# Reading a minibinder interface, mutation by mutation

The target is a bacterial Activator of Hsp90 ATPase 1 family protein.

Target sequence: MNPNYSTSFTVDQSPEEVFAAINNARGWWSEDLEGRTDVLGEFKHHYQDIHRCTIQVAELIPGEKVRWHVTDNYFNFVTDKSEWKDTDIVFEIAKNGDQTEVRFTHVGLVPSYECYNVCSDSWGTYINGSLRSLITEGKGQPNQSERIANKHGLENA

Starting minibinder, the first baseline: QKLLSESEFNLFLWHMRMEMYAEYRKAQRAANGGEPDDEADRSAFKKLHKAYRALKKRPNVDRATAREVYLKALAQ

Predicted starting complex, target first:
């Protein structure tokens, strides 16, 4: 079996609140994003010297769907540095009784990829942990900005 | 500080792993005349990720214990 990575959870918040939280990627994924994440267009993700990617926000259906298309990628920990390129990161939102279901699918992230175990663990942490907490508690746990870390003297430079 | 939620604990371990990897790469370059060693780096990354998976199955290990486990993994 080589299925796309997928995970889901339910929350009491409305589809509109979930949609807004997903599009606030700085609130749950990384403070070090470049570009707008809440409109059609392009943003960039950067995490130390480990991961860089360029993402097209390709589809926004209010309260229903967010789709990101990965146009460029670099991982320093795999031999094929660009494994995410041309994959899709999809958030689907649906009412489930009095609750809202969030389903996350990374189309093209499959067990046969070298990065799969690392990336699936990463998504599990950010989607089921950080994003869920942003929705339910109003606060996620994104990666801290490197600019903030440098200001606090974590590197001599 | 106090007990962490499962989410906070997993993120703590995840971020510590990445800090340990950055420290390893810095030391590796220093020992290698300033040059990266991609195979050594990838091997270290895999050892750290395996340790991360083991650590997150052990609820609420403290920072010192987690650091020791990561260091032990890198020494193998």
């Amino acid at each position: 079996m080589n299925p796309n990575y997928s995970t889901s959870f339910t929350v009491d918040q409305s589809p509109e609140e979930v949609f807004a939280a997903i599009n606030n990627a700085r609130g749950w994924w990384s403070e070090d994003l470049e570009g707008r994440t809440d409109v059609l267009g392009e943003f960039k993700h950067h995490y130390q010297d480990i991961h860089r990617c360029t993402i097209q926000v390709a589809e926004l259906i209010p309260g229903e769907k967010v789709r990101w298309h990965v146009t460029d990628n670099y991982f320093n920990f795999v031999t094929d540095k660009s494994e995410w390129k041309d994959t899709d990161i999809v958030f689907e939102i649906a009412k489930n009784g009095d609750q809202t279901e969030v389903r996350f699918t990374h189309v093209g992230l499959v067990p046969s990829y070298e990065c799969y175990n690392v990336c699936s663990d990463s998504w599990g942490t950010y989607i089921n942990g950080s994003l869920r907490s942003l929705i339910t508690e109003g606060k996620g746990q994104p990666n801290q900005s490197e600019r903030i870390a440098n200001k606090h003297g974590l590197e001599n430079a | 500080q106090k007990l962490l939620s499962e989410s906070e604990f997993n993120l703590f371990l995840w971020h510590m792993r990445m800090e340990m990897y950055a420290e390893y790469r810095k030391a590796q370059r220093a020992a290698n005349g300033g040059e990266p060693d991609d195979e050594a780096d990838r091997s270290a990354f895999k050892k750290l990720h395996k340790a991360y998976r083991a650590l997150k199955k052990r609820p609420n290990v403290d920072r010192a214990t987690a650091r020791e486990v990561y260091l032990k993994a890198l020494a193998q």

All structures and effects on binding here are computed predictions, not measurements.

## Helix 2 against target D121 and F77

Binder H49 and R53 both touch target N117 and D121, and H49 also meets V118. Is H49Y+R53Q predicted to bind more strongly than the baseline, or more weakly? More weakly. The tyrosine keeps histidine's partners, but glutamine gives up a salt bridge to target D121. That lost charge pairing may be responsible, though neither mutation is tested alone.

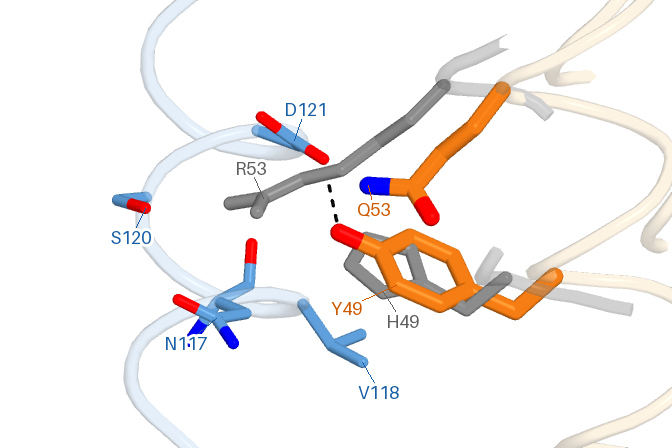
H49Y+R53Q near target N117, V118 and D121, with old side chains gray, new ones orange and target residues blue. Here and below, any dashes link polar atoms that lie close in one sampled model; the text follows the consensus of the predictions, so the two can differ.

Binder F45 rests against target F77 and V118. Is F45R neutral for binding? No, it is predicted to be detrimental. Arginine leaves both partners for target I50, and the binder shifts. This hydrophobic patch probably suits a charged group poorly.

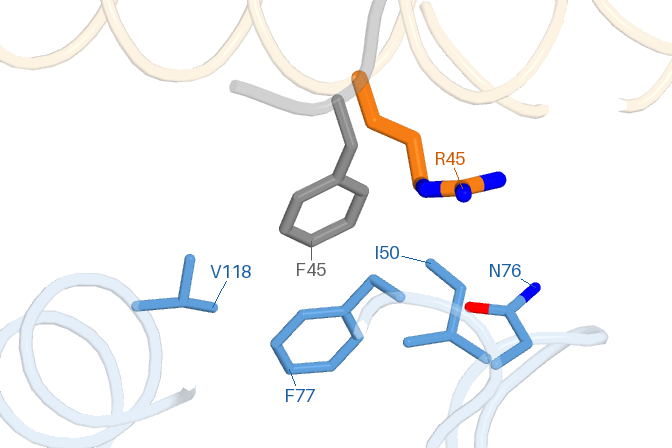
F45R with target I50, F77 and V118.

## Helix 1 near target Q141 and N143

Binder H15 touches target N143. Is H15L tolerated without loss of affinity? Yes, predicted affinity is about unchanged, and the baseline stays. Leucine meets target Q141 while binder M18 picks up N143, so the exchanges may balance.

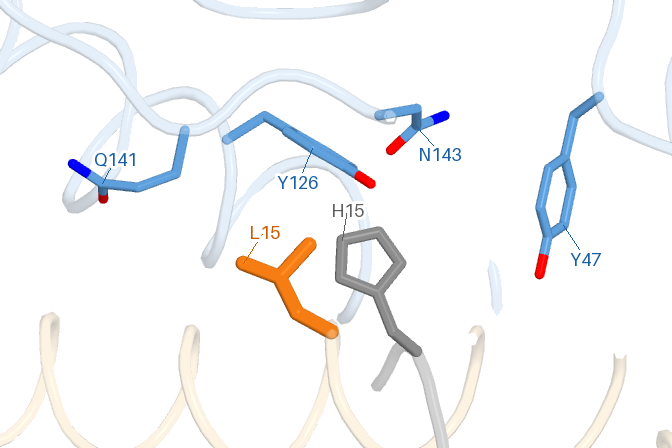
H15L with target Q141 and N143.

Binder S7 hydrogen-bonds to target Q141. Does S7P make a stronger binder or a weaker one? A stronger one in the model, and it becomes the baseline. Proline loses that bond and only grazes target N128 and G129. Its rigid ring may favor the start of helix 1, since its own contacts do not explain the gain.

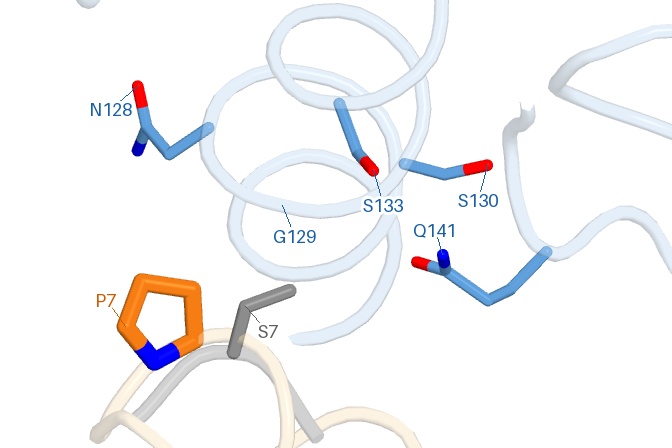
S7P with target N128, G129 and Q141.

## Across both helices

Binder E23, in helix 1, has no lasting target contact. Is E23L a neutral change? No, it is predicted to be highly detrimental. The model can no longer place the binder reliably. Contacts offer no explanation, though replacing a charge with a greasy side chain might disturb the binder itself.

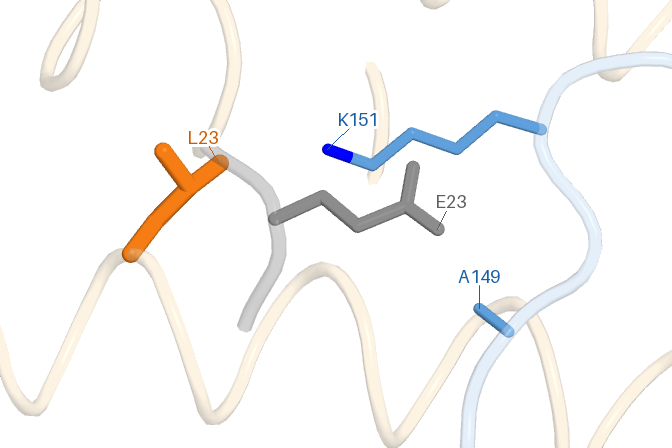
E23L laid onto the earlier pose, with target A149 and K151.

Binder H15 now hydrogen-bonds to the target Q141 backbone, and binder F45 touches target I50, F77 and V118. Is H15L+F45Y tolerated? No, predicted affinity falls. Leucine lies against target Y126 and Q141, and tyrosine keeps phenylalanine's partners. Since H15L was neutral on the earlier baseline, the likelier cause is tyrosine's hydroxyl in a nonpolar patch.

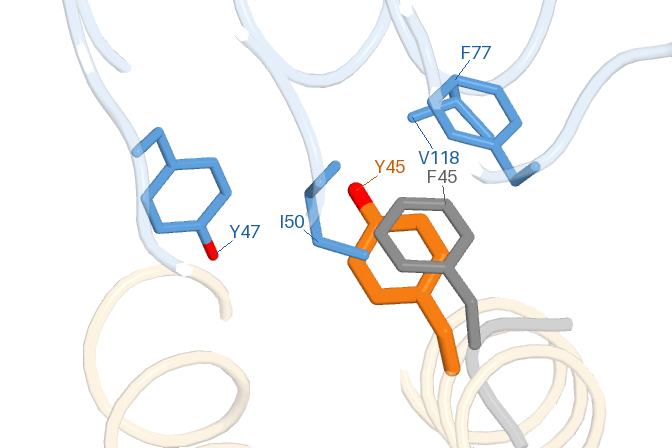
F45Y with target I50, F77 and V118.

In helix 1, binder M18 touches target Y47 and N143, while binder E19 has no steady partner. Does M18R+E19D strengthen or weaken predicted binding? It weakens it. Arginine keeps target Y47 and hydrogen-bonds to N143, and aspartate gains no partner. Either the new charge or aspartate's poor helix-forming tendency could be responsible.

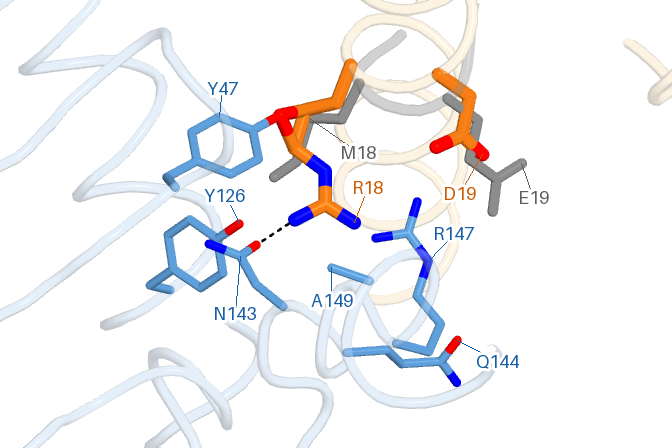
M18R+E19D with target Y47 and N143.

Binder L11, in helix 1, nestles among target T125, Y126, G129, S130 and Q141. Is L11K neutral? Yes, according to the prediction, and leucine stays. The binder shifts, and lysine leaves target G129 and S130 but hydrogen-bonds to N143 and the backbones of Q141 and P142. These bonds may offset the lost packing.

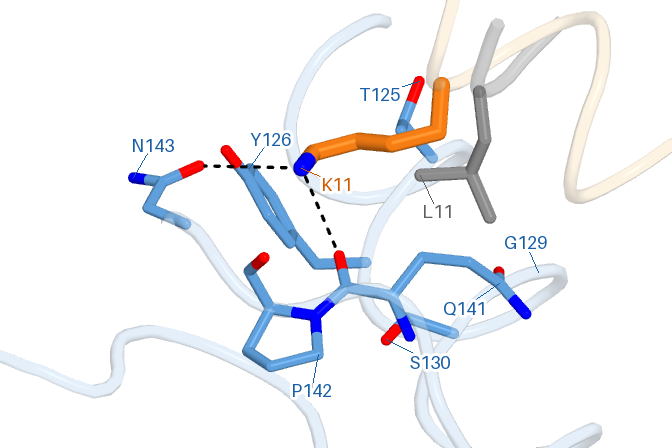
L11K with target T125, Y126, Q141, P142 and N143.

Binder F9 in helix 1 has no steady target contact, and binder Y52 in helix 2 leans on target D121. Does F9Y+Y52F preserve affinity? Yes, and predicted affinity even improves, so both mutations join the baseline. Binder Y9 still has no partner, and F52 still meets target D121. The contacts do not explain the gain, and neither mutation can take sole credit.

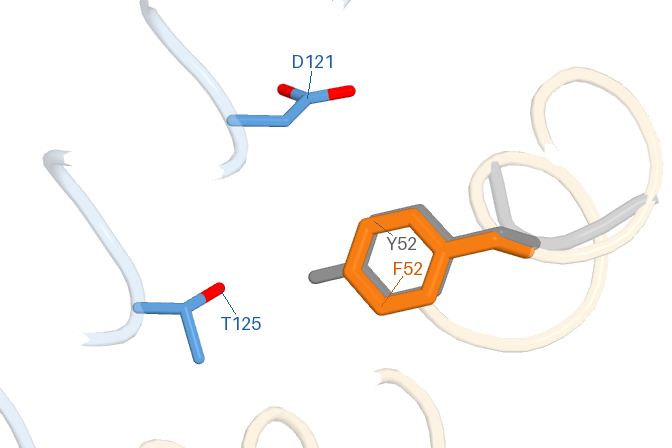
Y52F with target D121 and T125.

## Helix 1 along target Y47 to I50

Binder M18 touches target Y47 and N143, with a backbone hydrogen bond to Q48. Is M18F a stronger binder or a weaker one? A far weaker one, as modelled. Phenylalanine meets target Y47 and I50 but loses the Q48 and N143 contacts. The site may need a flexible, uncharged chain.

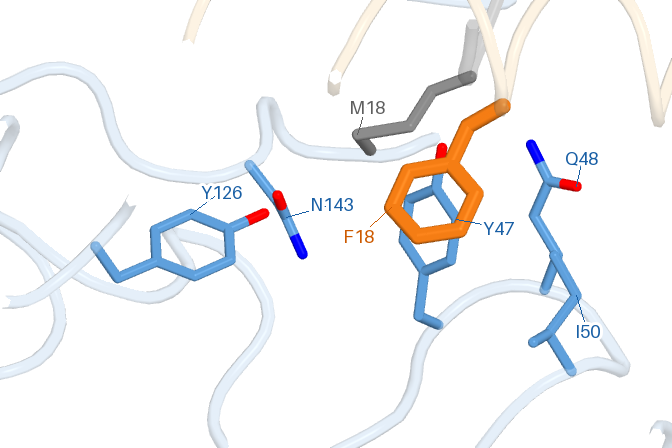
M18F with target Y47, Q48, I50 and N143.

Binder R25 forms salt bridges with target D49 and E146. Is R25V neutral for binding? No, it is predicted to be beneficial, and it enters the baseline. Valine only brushes target N76, but the binder resettles, bringing its L11 against target Y126 and its W14 against target V118. That packing may outweigh the salt bridges, which often contribute little when exposed to water.

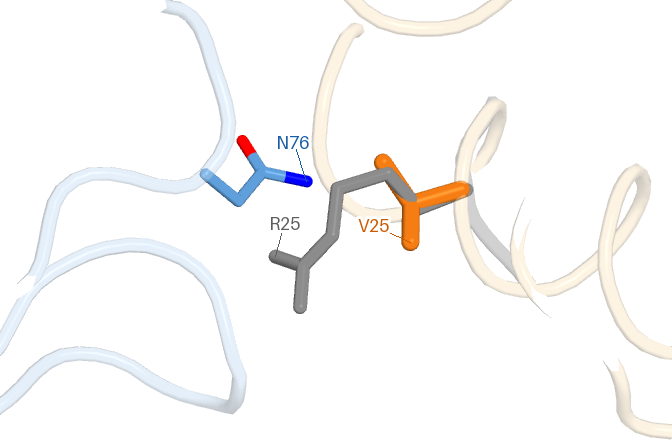
R25V near target N76, with the old binder laid onto the new pose.

## The target's D121 helix and its surroundings

Binder L11 sits among target T125, Y126, G129, S130 and Q141, while binder H49 touches target N117 and V118 and hydrogen-bonds to D121. Is L11M+H49F tolerated? Yes, with similar predicted affinity, and the baseline stays. Methionine keeps most of leucine's partners, and phenylalanine keeps histidine's without the hydrogen bond. A ring may suffice at binder position 49, though the mutations could offset each other.

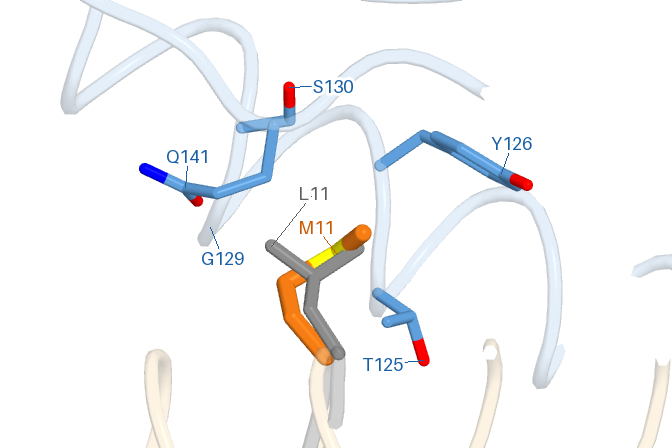
L11M with target T125, Y126, S130 and Q141.

Binder F52 leans on target D121. Does F52N bind more strongly or more weakly? Neither, it is predicted to bind equivalently, and it is not kept. Asparagine makes no lasting target contact, suggesting that the ring's contact contributes little.

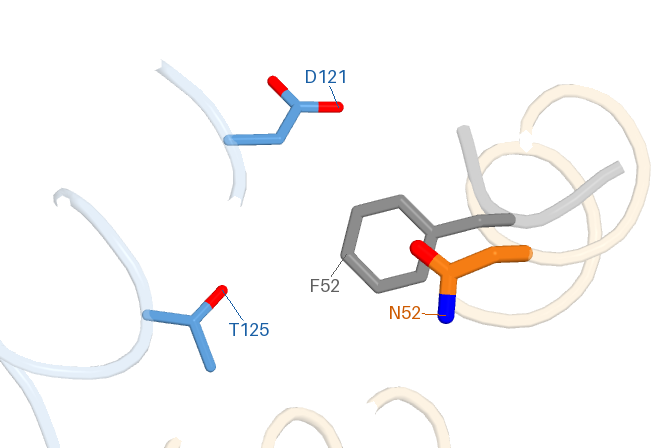
F52N with target D121 and T125.

Binder H49 spans target N117, V118 and D121. Is H49N a neutral change? No, the model finds it detrimental. Asparagine retains only target V118, probably because it is too small to cover the same surface.

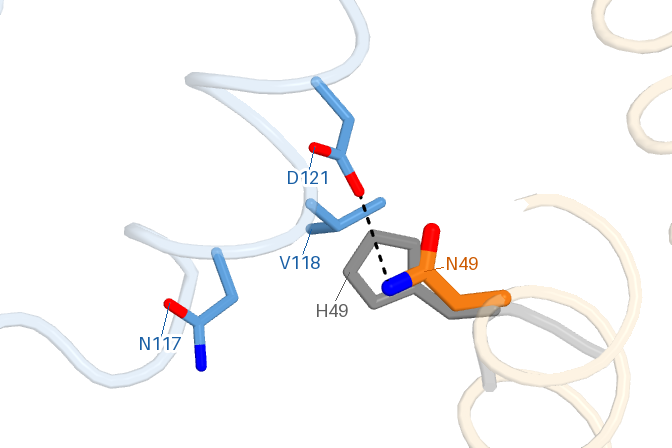
H49N with target N117, V118 and D121.

Over in helix 1, binder A22 touches target Y47. Is A22V tolerated? Yes, predicted affinity holds steady, and alanine stays. Valine also reaches target Q48, but binder M18 loses target N143, perhaps an even trade.

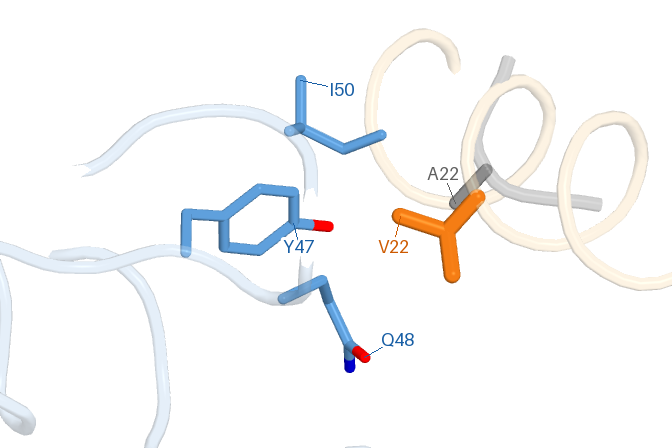
A22V with target Y47 and Q48.

Binder H49 hydrogen-bonds to the acidic target D121, beside N117 and V118. Is H49D a stronger binder or a weaker one? A much weaker one in the prediction. Aspartate loses histidine's contacts and puts a negative charge near target D121. Repulsion likely compounds the lost packing.

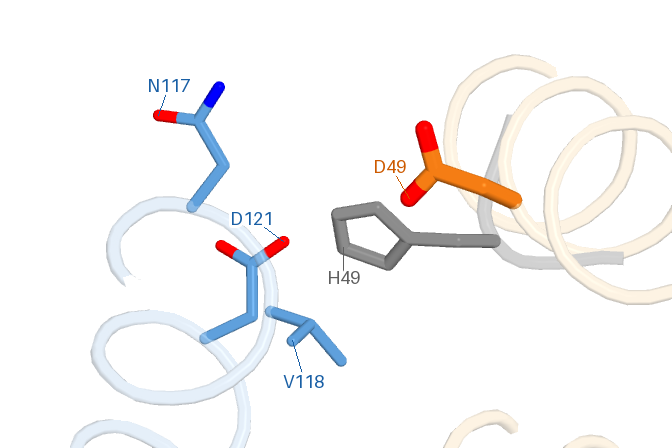
H49D with target N117, V118 and D121.

Binder W14 covers target V118, D121, S122, T125 and Y126, and binder A22 touches target Y47. Is W14F+A22V neutral? No, it is predicted to be detrimental. Valine again adds target Q48, while phenylalanine loses V118 and D121. Because A22V alone is neutral, the smaller ring is the likely cause.

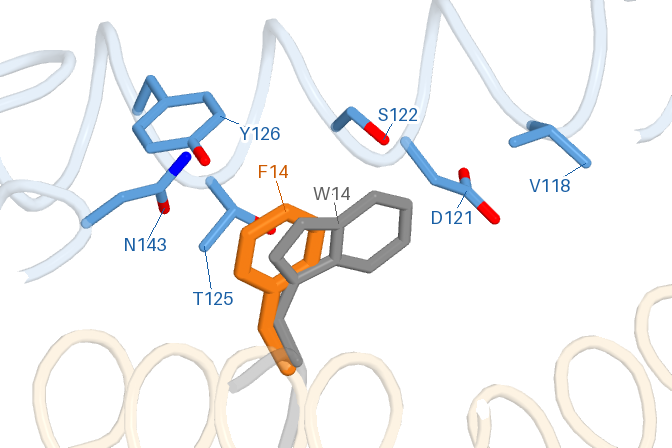
W14F with target V118, D121, S122, T125 and Y126.

## The target loops at Q141 and V78

Binder E8 touches target Q141 and lies near the like-charged target E137. Is E8G tolerated? Yes, computed affinity is about the same, and the baseline stays. Glycine hardly reaches target Q141, but removing the repulsion may compensate.

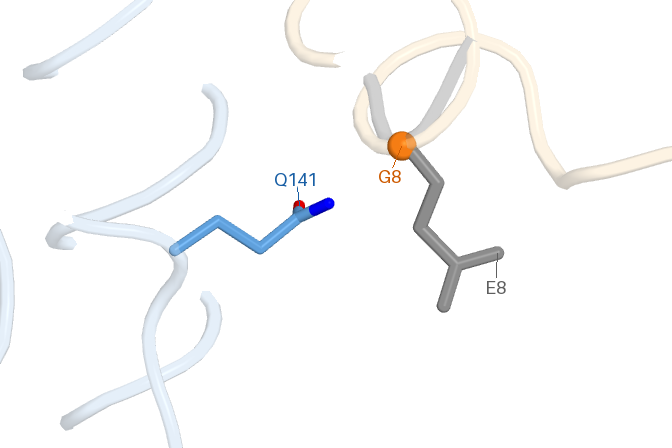
E8G with target Q141.

Binder R42, in helix 2, lies against target F77 and V78. Does R42K strengthen or weaken predicted binding? Neither, so arginine stays. Lysine keeps both partners and adds a hydrogen bond to target T79. The long hydrocarbon stem common to both side chains may be what matters.

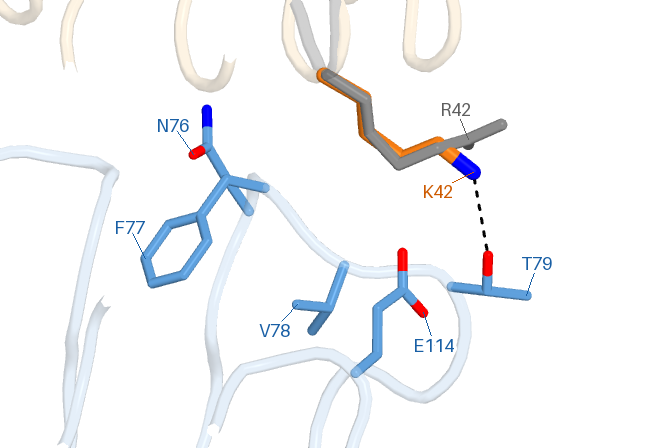
R42K with target F77, V78 and T79.

## The whole interface

The best design carries S7P+F9Y+R25V+Y52F. It is predicted to bind far better than the start, with a confidently modelled interface.

Final sequence: QKLLSEPEYNLFLWHMRMEMYAEYVKAQRAANGGEPDDEADRSAFKKLHKAFRALKKRPNVDRATAREVYLKALAQ

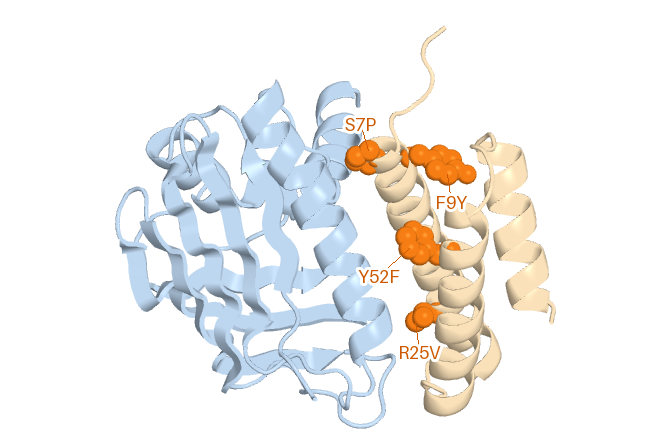
The final complex, with the target pale blue, the binder pale orange and side chains that differ from the start as orange spheres.

On binder helix 1, the predictions favor a broad tryptophan at 14 against the target's V118 to Y126 stretch, and a flexible methionine at 18 against target Y47. On helix 2, they favor nonpolar phenylalanine at 45 against target F77 and V118, and a ring such as histidine at 49 beside target D121. Binder R53 supplies a salt bridge there that may be worth keeping.

Around this core, the model prefers binder P7, V25, and Y9 together with F52, although these make little direct contact. Binder positions 8, 11, 15, 22, 42 and 52 each accept at least one alternative.

In the binder, the predictions argue most strongly against aspartate at 49, phenylalanine at 18 and leucine in place of E23. They also disfavor a small side chain at 49, a charge or probably a hydroxyl at 45, and probably a smaller ring at 14.